How a nanobody's side chains meet a helical target

The target is a YlbF family regulator from Oscillospiraceae; the chain shown may be one domain of it. The binder is a nanobody, a single antibody domain that reaches its target through three loops, CDR1, CDR2 and CDR3. Every structure below, and every verdict on binding, was computed, not measured in a laboratory.

Target sequence: MEIIELTRELGRTIQEDPRYKTLRETSAACDKDEELQKMIGDFNLTRMNLSNMMNDPDQDQKKMQELNEQLTSVYEKVMQNEHMAAYNNANQELDLLLKRIKAILDQCAAGANPDTADYEENCTHNCSTCGGCH

Starting binder sequence: QVQLQESGGGLVQPGGSLRLSCAASGSIDIVLGMGWYRQTPGNQRELVATISYDGTKKYADSLKGRFTISRENAENTVYLQMNSLKPEDTAIYYCKYFIFNLKSGVNNYWGQGTQVTVSS

Backbone model:
Amino acid sequence: MEIIELTRELGRTIQEDPRYKTLRETSAACDKDEELQKMIGDFNLTRMNLSNMMNDPDQDQKKMQELNEQLTSVYEKVMQNEHMAAYNNANQELDLLLKRIKAILDQCAAGANPDTADYEENCTHNCSTCGGCH
Amino acid sequence: QVQLQESGGGLVQPGGSLRLSCAASGSIDIVLGMGWYRQTPGNQRELVATISYDGTKKYADSLKGRFTISRENAENTVYLQMNSLKPEDTAIYYCKYFIFNLKSGVNNYWGQGTQVTVSS
Repeated sequence: MEIIELTRELGRTIQEDPRYKTLRETSAACDKDEELQKMIGDFNLTRMNLSNMMNDPDQDQKKMQELNEQLTSVYEKVMQNEHMAAYNNANQELDLLLKRIKAILDQCAAGANPDTADYEENCTHNCSTCGGCH
Repeated sequence: QVQLQESGGGLVQPGGSLRLSCAASGSIDIVLGMGWYRQTPGNQRELVATISYDGTKKYADSLKGRFTISRENAENTVYLQMNSLKPEDTAIYYCKYFIFNLKSGVNNYWGQGTQVTVSS
């Protein structure tokens, strides 16, 4: 099987993986949570208002403090929402899978044994062949 | 704590090009915007370019067309491509990040500055 065709088969297999399916299910649950969607709207509006202040050479500190308090409050509420928490966990699980796949491919391209190449979370050496250097 | 790492400055002849970069790391929950400012001796810092969290770009009017701001989405890195450089572009260039952090709130963070010198 040609390399690109194998890669397409990998893509299809990813879409059958429980991590992908859970992400889709939790995303749909977030979309149906009307209270969460209102809080996300408030978050987006507050973020936009704060970002617009970056270009203001005389940032109004009172207004900035008010928007900061609003952003902090709504951010905490969004992160505490049960559907958002499930979505964030599902997204993290899929992200870990994708990082592992990328790490194996990068290591193989650098000459590693395909049967043993794998992702290591505590990589402290070559950043170009690891999933991160943290 | 947020750390900024600037690079790409230096000496260049008129008409030349430089690319500045600035990477942010540390306690970052939301990047609200990023940008570049410059300062000559005896003057206030002036806007060069900014890019918002949603990708909206703003440039100082006198620099439009010669300078391009961009960012690397995955790495909290902002770039300034400077083309057709003129002696009046000589300045210290500072990157700026506008960042929300849950513990410390919204703050401006400035790089230490990098010298750009355009001289024959």

Residues are numbered sequentially along each chain, not by an antibody scheme.

In the starting pose, the nanobody lay across a mostly helical surface. In CDR1, I30 packed on the target's F43 and Y75, and L32 on the target's R47, L50 and S51. In CDR2, T50, S52, Y53 and K58 covered the stretch from the target's R47 to N55. CDR3 did the rest: F98 sat among the target's S51, M54 and M64, F100 lay against its L71, T72 and Y75, and N108 hydrogen-bonded to Q59 in a target loop. The surface thus mixes greasy side chains with polar ones.

Each design below carried several substitutions at once and was compared with the template, the best design so far. A better predicted binder became the new template; otherwise the template stayed as it was.

The first design carried D29E, F98L and V106I. In the template, D29 sat at the fringe of the target's Y75, and F98 packed on S51, M54 and M64. V106 packed on the target's L50 and N68, and its backbone hydrogen-bonded to N68. The design was a poorer predicted binder. L98 kept only M54, while I106 held its contacts and added the target's L71. Hydrogen bonds from K96 to M54 and from N108 to Q59 also disappeared. Leucine is smaller than phenylalanine and has no ring, which may explain the thinner packing at 98.

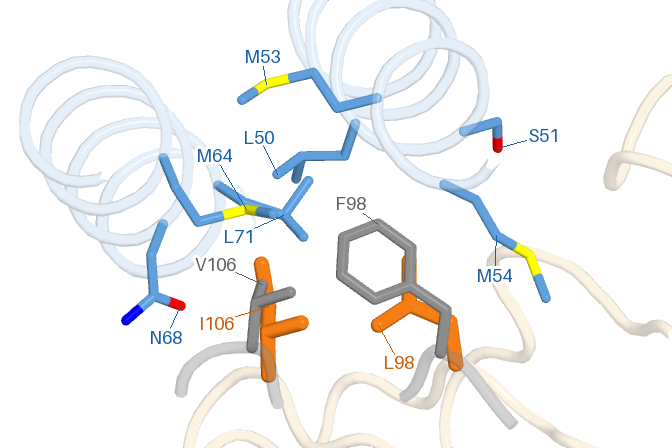
Close-up of F98L and V106I near the target's L50, S51, M54, M64, N68 and L71, with old side chains gray, new ones orange and target residues blue. Only one of the repeated predictions is pictured each time, with dashes for its possible hydrogen bonds; only those that persist from model to model count as bonds in the text.

Next came M34F, K96W and V106L. M34 lay at the edge of the target's M54, K96 packed on M54 and hydrogen-bonded to its backbone, and V106 made the L50 and N68 contacts already described. This was a much poorer predicted binder. The model found no trustworthy placement, so no new contacts can be read. All three new side chains are bulkier, and crowding is a possible cause.

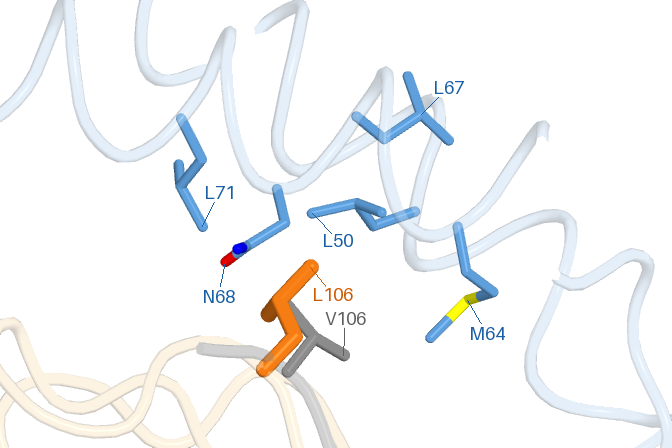
Close-up of V106L near the target's L50, M64, L67, N68 and L71.

The next design combined L32S, K58S and F100W. L32 packed on the target's R47, L50 and S51 and hydrogen-bonded to S51 through its backbone; K58 packed on N55; F100 packed on L71, T72 and Y75. The result was a poorer predicted binder. S32 kept the backbone bond but lost the packing, and S58 only grazed N55. W100 kept all of F100's contacts and added a hydrogen bond to the target's N68. The two serines are small and offer little surface, a plausible reason for the loss.

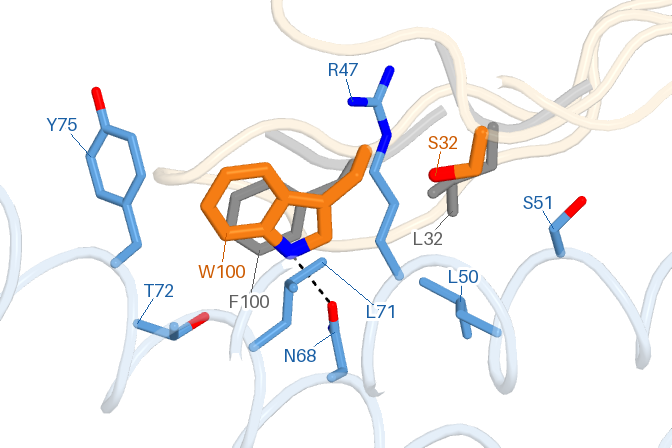
Close-up of F100W and L32S near the target's R47, L50, S51, N68, L71, T72 and Y75.

V31L, F100W and L102Y followed. V31 had no steady contact with the target, F100 packed on L71, T72 and Y75, and L102 packed on the target's Y75 and E76. This design was a better predicted binder, and all three substitutions passed into the template. L31 now hydrogen-bonded to the target's R47 through its backbone, W100 again bonded to N68, and Y102 added packing on T72 and a hydrogen bond to E76. I30 exchanged its contact with Y75 for one with R47, and K96 stopped packing on M54. Tryptophan and tyrosine bring broad rings that can also hydrogen-bond, which probably helped, though no design tested either alone.

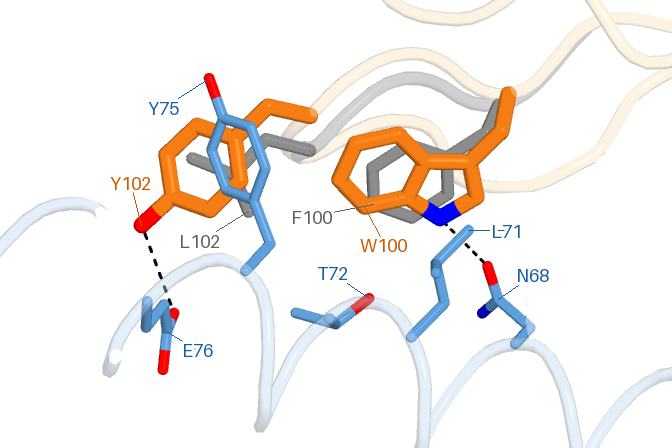
Close-up of F100W and L102Y near the target's N68, L71, T72, Y75 and E76.

Against this new template, the next design made L31P, G33D and Y53V. L31 supplied the backbone bond to R47, G33 sat at the margin of M54, and Y53 packed on the target's R47, M48 and S51. It was a much poorer predicted binder, with no reliable pose to inspect. Valine is smaller than tyrosine and has no ring, so lost packing at 53 may have contributed.

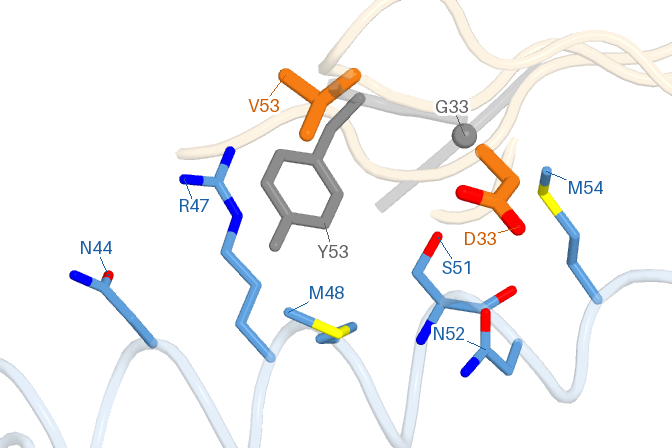
Close-up of Y53V and G33D, laid onto the template's pose, near the target's N44, R47, M48, S51, N52 and M54.

Y53Q, K96S and Y102H came next. Y53 covered R47, M48 and S51; K96 hydrogen-bonded to the backbone of the target's M54; Y102 packed on T72, Y75 and E76 and bonded to E76. Again the design was a much poorer predicted binder, and its placement was too uncertain to show what replaced those contacts. Each new side chain is smaller than the old one, so reduced coverage is a reasonable guess.

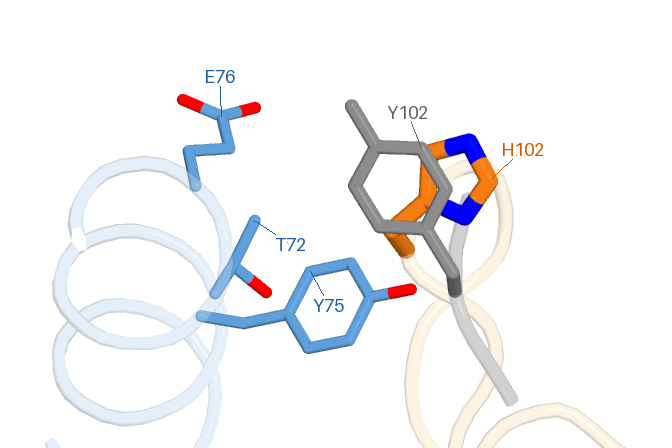
Close-up of Y102H near the target's T72, Y75 and E76.

Another design held Y53F, F98H and G105N. Y53 and F98 had the packing roles described above, and G105 lay just within reach of the target's N68. The outcome was a much poorer predicted binder, without a dependable pose. Histidine is more polar than phenylalanine and may suit the target's M54 and M64 badly.

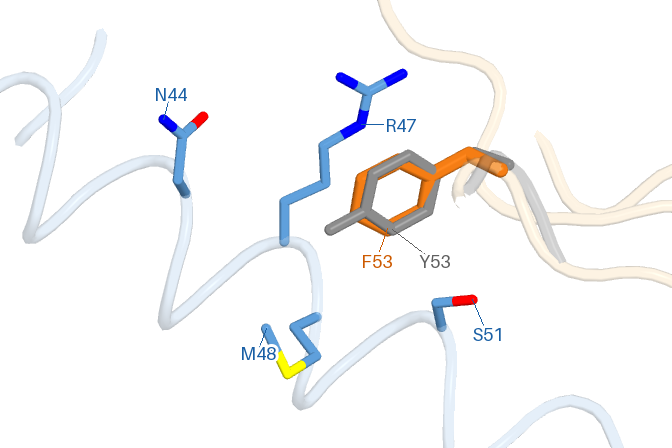
Close-up of Y53F, laid onto the template's pose, near the target's N44, R47, M48 and S51.

The substitutions I30T, L32P and S52T were then combined. I30 packed on the target's F43 and R47, L32 packed on L50 and S51 with its backbone bonded to S51, and S52 hydrogen-bonded to S51 as well. This too was a much poorer predicted binder, and the model could not settle the complex. Proline stiffens the backbone, which may matter at a position whose backbone makes a hydrogen bond.

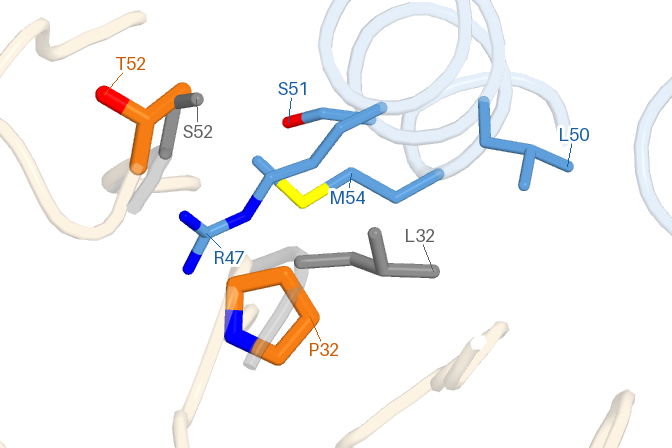
Close-up of L32P and S52T, laid onto the template's pose, near the target's R47, L50, S51 and M54.

F98E, Y102N and N108D made up the following design. F98 packed on S51, M54 and M64, Y102 on T72, Y75 and E76, and N108 sat at the margin of the target's Q59. The design proved a much poorer predicted binder, with no usable view of its new contacts. A negative charge at 98, facing two methionines, is a likely liability.

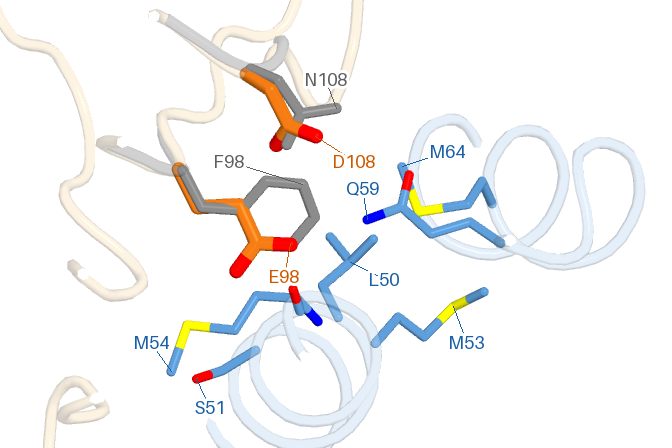
Close-up of F98E and N108D, laid onto the template's pose, near the target's L50, S51, M53, M54, Q59 and M64.

G33H, S52E and G105H were tried together. The two glycines lay at the fringes of the target's M54 and N68, respectively, and S52 hydrogen-bonded to S51. It was a much poorer predicted binder, and no new contacts could be assigned. All three side chains are larger than those they replaced, so they may have lacked room.

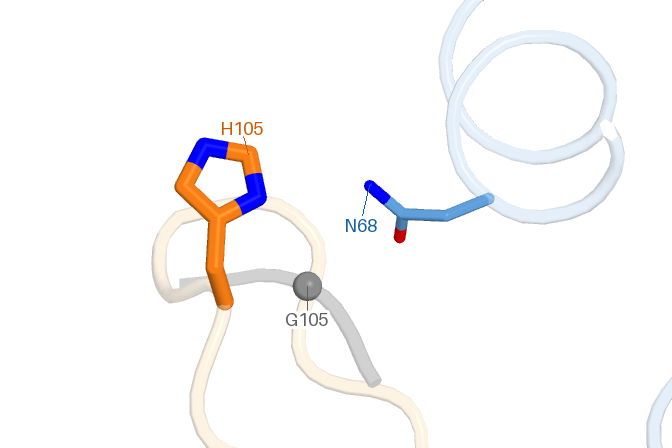
Close-up of G105H, laid onto the template's pose, near the target's N68.

With L32F, F98H and Y102F, the design altered three packing residues: L32 on the target's L50 and S51, F98 on S51, M54 and M64, and Y102 on T72, Y75 and E76. A much poorer predicted binder resulted, its pose unresolved. Histidine's polarity at 98 is again a candidate cause, but the design cannot separate it from the other two changes.

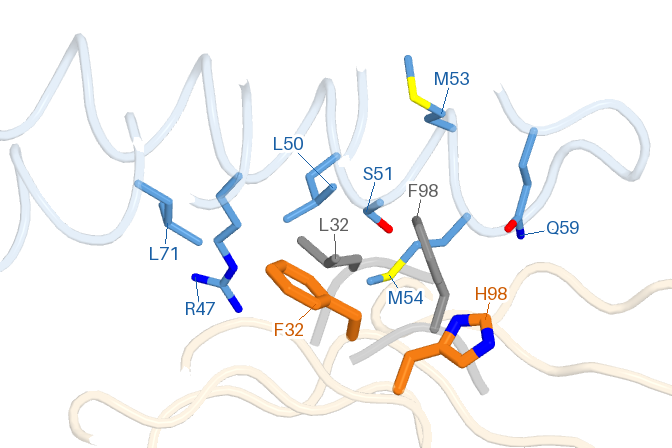
Close-up of L32F and F98H near the target's R47, L50, S51, M53, M54, Q59 and L71.

L31H, M34R and Y102N formed the next design. L31 gave the backbone bond to R47, M34 lay at the edge of M54, and Y102 packed on T72, Y75 and E76 while bonding to E76. The design was a poorer predicted binder. H31 kept the backbone bond and R34 stayed at the edge of M54, but N102 touched only Y75, and V106 lost both its packing on and its backbone bond to the target's N68. Asparagine is smaller than tyrosine and not aromatic, which fits the loss at 102.

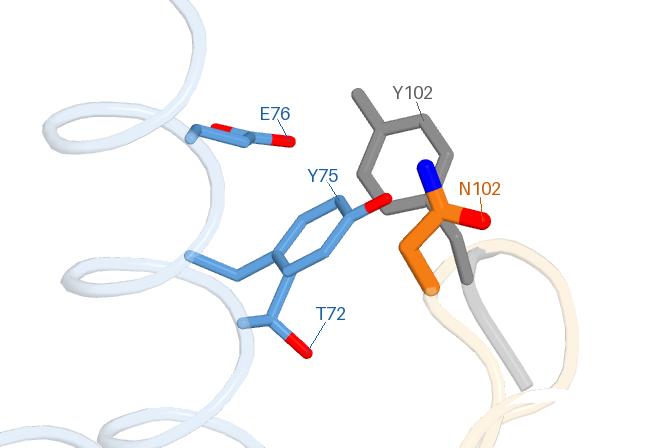
Close-up of Y102N near the target's T72, Y75 and E76.

S52G, F98H and G105P were next. S52 hydrogen-bonded to the target's S51, F98 packed on S51, M54 and M64, and G105 skirted N68. The design was a much poorer predicted binder. With no firm pose, the contacts do not show which change mattered most.

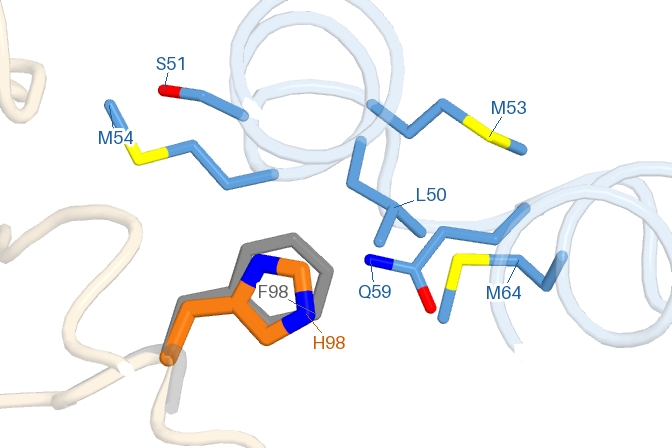
Close-up of F98H, laid onto the template's pose, near the target's L50, S51, M53, M54, Q59 and M64.

Then came L32M, M34P and I51L. L32 packed on L50 and S51 and made its backbone bond to S51, while M34 and I51 both sat at the margin of the target's M54. This was a much poorer predicted binder, and its pose was not credible enough to read. The methionine and leucine are mild, greasy replacements, so the rigid proline is the likelier suspect.

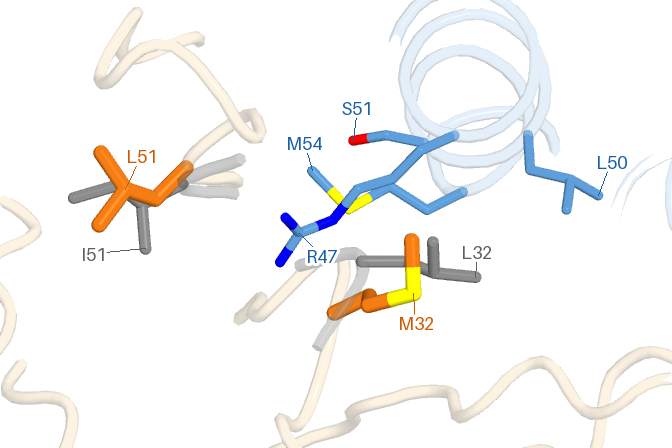
Close-up of L32M and I51L, laid onto the template's pose, near the target's R47, L50, S51 and M54.

I30G, Y102N and G105L followed. I30 packed on F43 and R47, Y102 on T72, Y75 and E76, and G105 grazed N68. The design was a poorer predicted binder. G30 had no steady contact, N102 barely reached Y75, and L105 did no more than the glycine had. W100 gained the target's F43, but the backbone bonds from L31 to R47 and from V106 to N68 were lost. Glycine has no side chain to pack with, which probably hurt at 30.

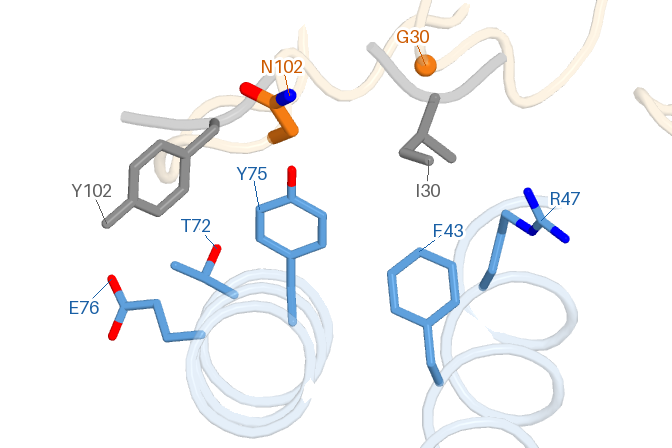
Close-up of Y102N and I30G near the target's F43, R47, T72, Y75 and E76.

L32F, T50G and Y53F were combined next. L32 packed on L50 and S51, T50 packed on M54 and hydrogen-bonded to the target's N55, and Y53 packed on R47, M48 and S51. It was a much poorer predicted binder with no settled pose. Glycine at 50 leaves no side chain to pack on M54, one possible reason among three changes.

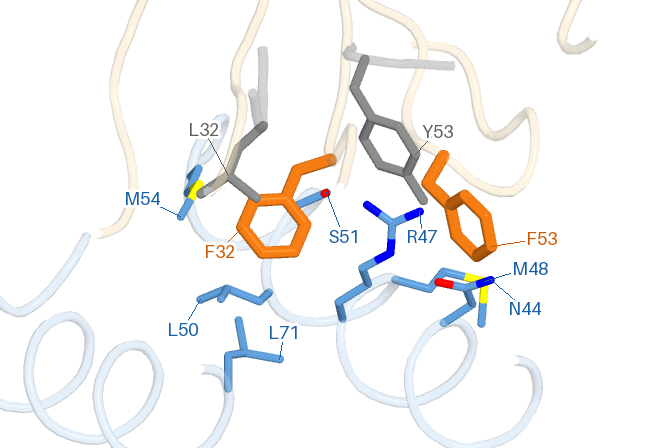
Close-up of L32F and Y53F near the target's N44, R47, M48, L50, S51, M54 and L71.

The next design carried I30F, D54E and Y102K. I30 packed on F43 and R47, D54 had no steady contact, and Y102 packed on T72, Y75 and E76 with a hydrogen bond to E76. This was a better predicted binder, and all three substitutions entered the template. F30 kept F43 and R47 and added the target's Y75. E54 came only to the margin of M48, and K102 packed on Y75 alone. F98 gained L50, while S52 lost its bond to S51. The larger aromatic ring at 30 probably helped, though its share was never isolated.

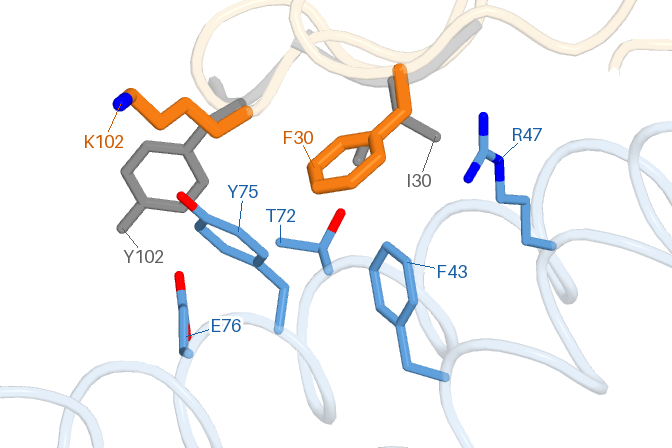
Close-up of I30F and Y102K near the target's F43, R47, T72, Y75 and E76.

That was the last design, and it stands as the overall best: a much better predicted binder than the starting design, though its modelled interface is only moderately confident.

Final binder sequence: QVQLQESGGGLVQPGGSLRLSCAASGSIDFLLGMGWYRQTPGNQRELVATISYEGTKKYADSLKGRFTISRENAENTVYLQMNSLKPEDTAIYYCKYFIWNKKSGVNNYWGQGTQVTVSS

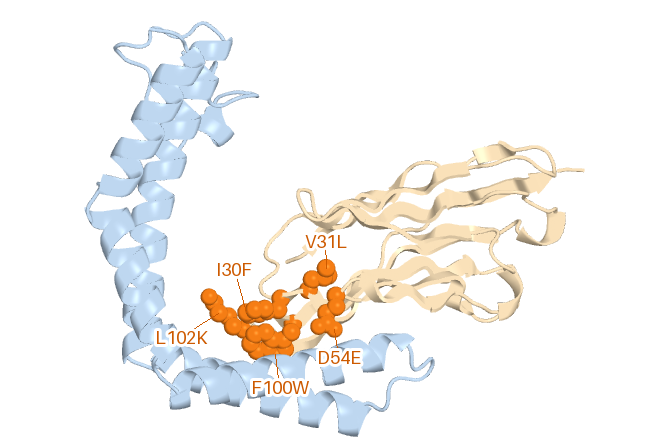
The whole final complex, with the target pale blue, the binder pale orange, and the side chains that differ from the start shown as orange spheres.

What does this target want from a binder? The predictions favor broad, greasy contact with its helices, anchored by a few hydrogen bonds. At 30, they favor a large hydrophobic side chain, with phenylalanine reaching F43, R47 and Y75; threonine and glycine appeared only in poorer designs. At 100, tryptophan suits L71, T72 and Y75 and can bond to N68, although it could not rescue the design with serines at 32 and 58.

The predictions also favor keeping L32, Y53, F98 and V106. Every design that changed one of them was poorer, even with similar side chains, but always alongside other changes. At 98, leucine lost packing, and designs with histidine or glutamate fared much worse, so polar or charged groups there look risky. T50, K58 and N108 add smaller contacts with M54, N55 and Q59 that seem worth retaining.

Position 102 is more open: tyrosine and lysine each appeared in a better design, whereas asparagine lost contacts whenever its pose could be read. The bond from S52 to S51 looks dispensable, since the best design lacks it, yet every design that replaced S52 was much poorer. Finally, the predictions advise caution with proline in CDR1 and with bulk at G33 and G105, though no single change was tested alone.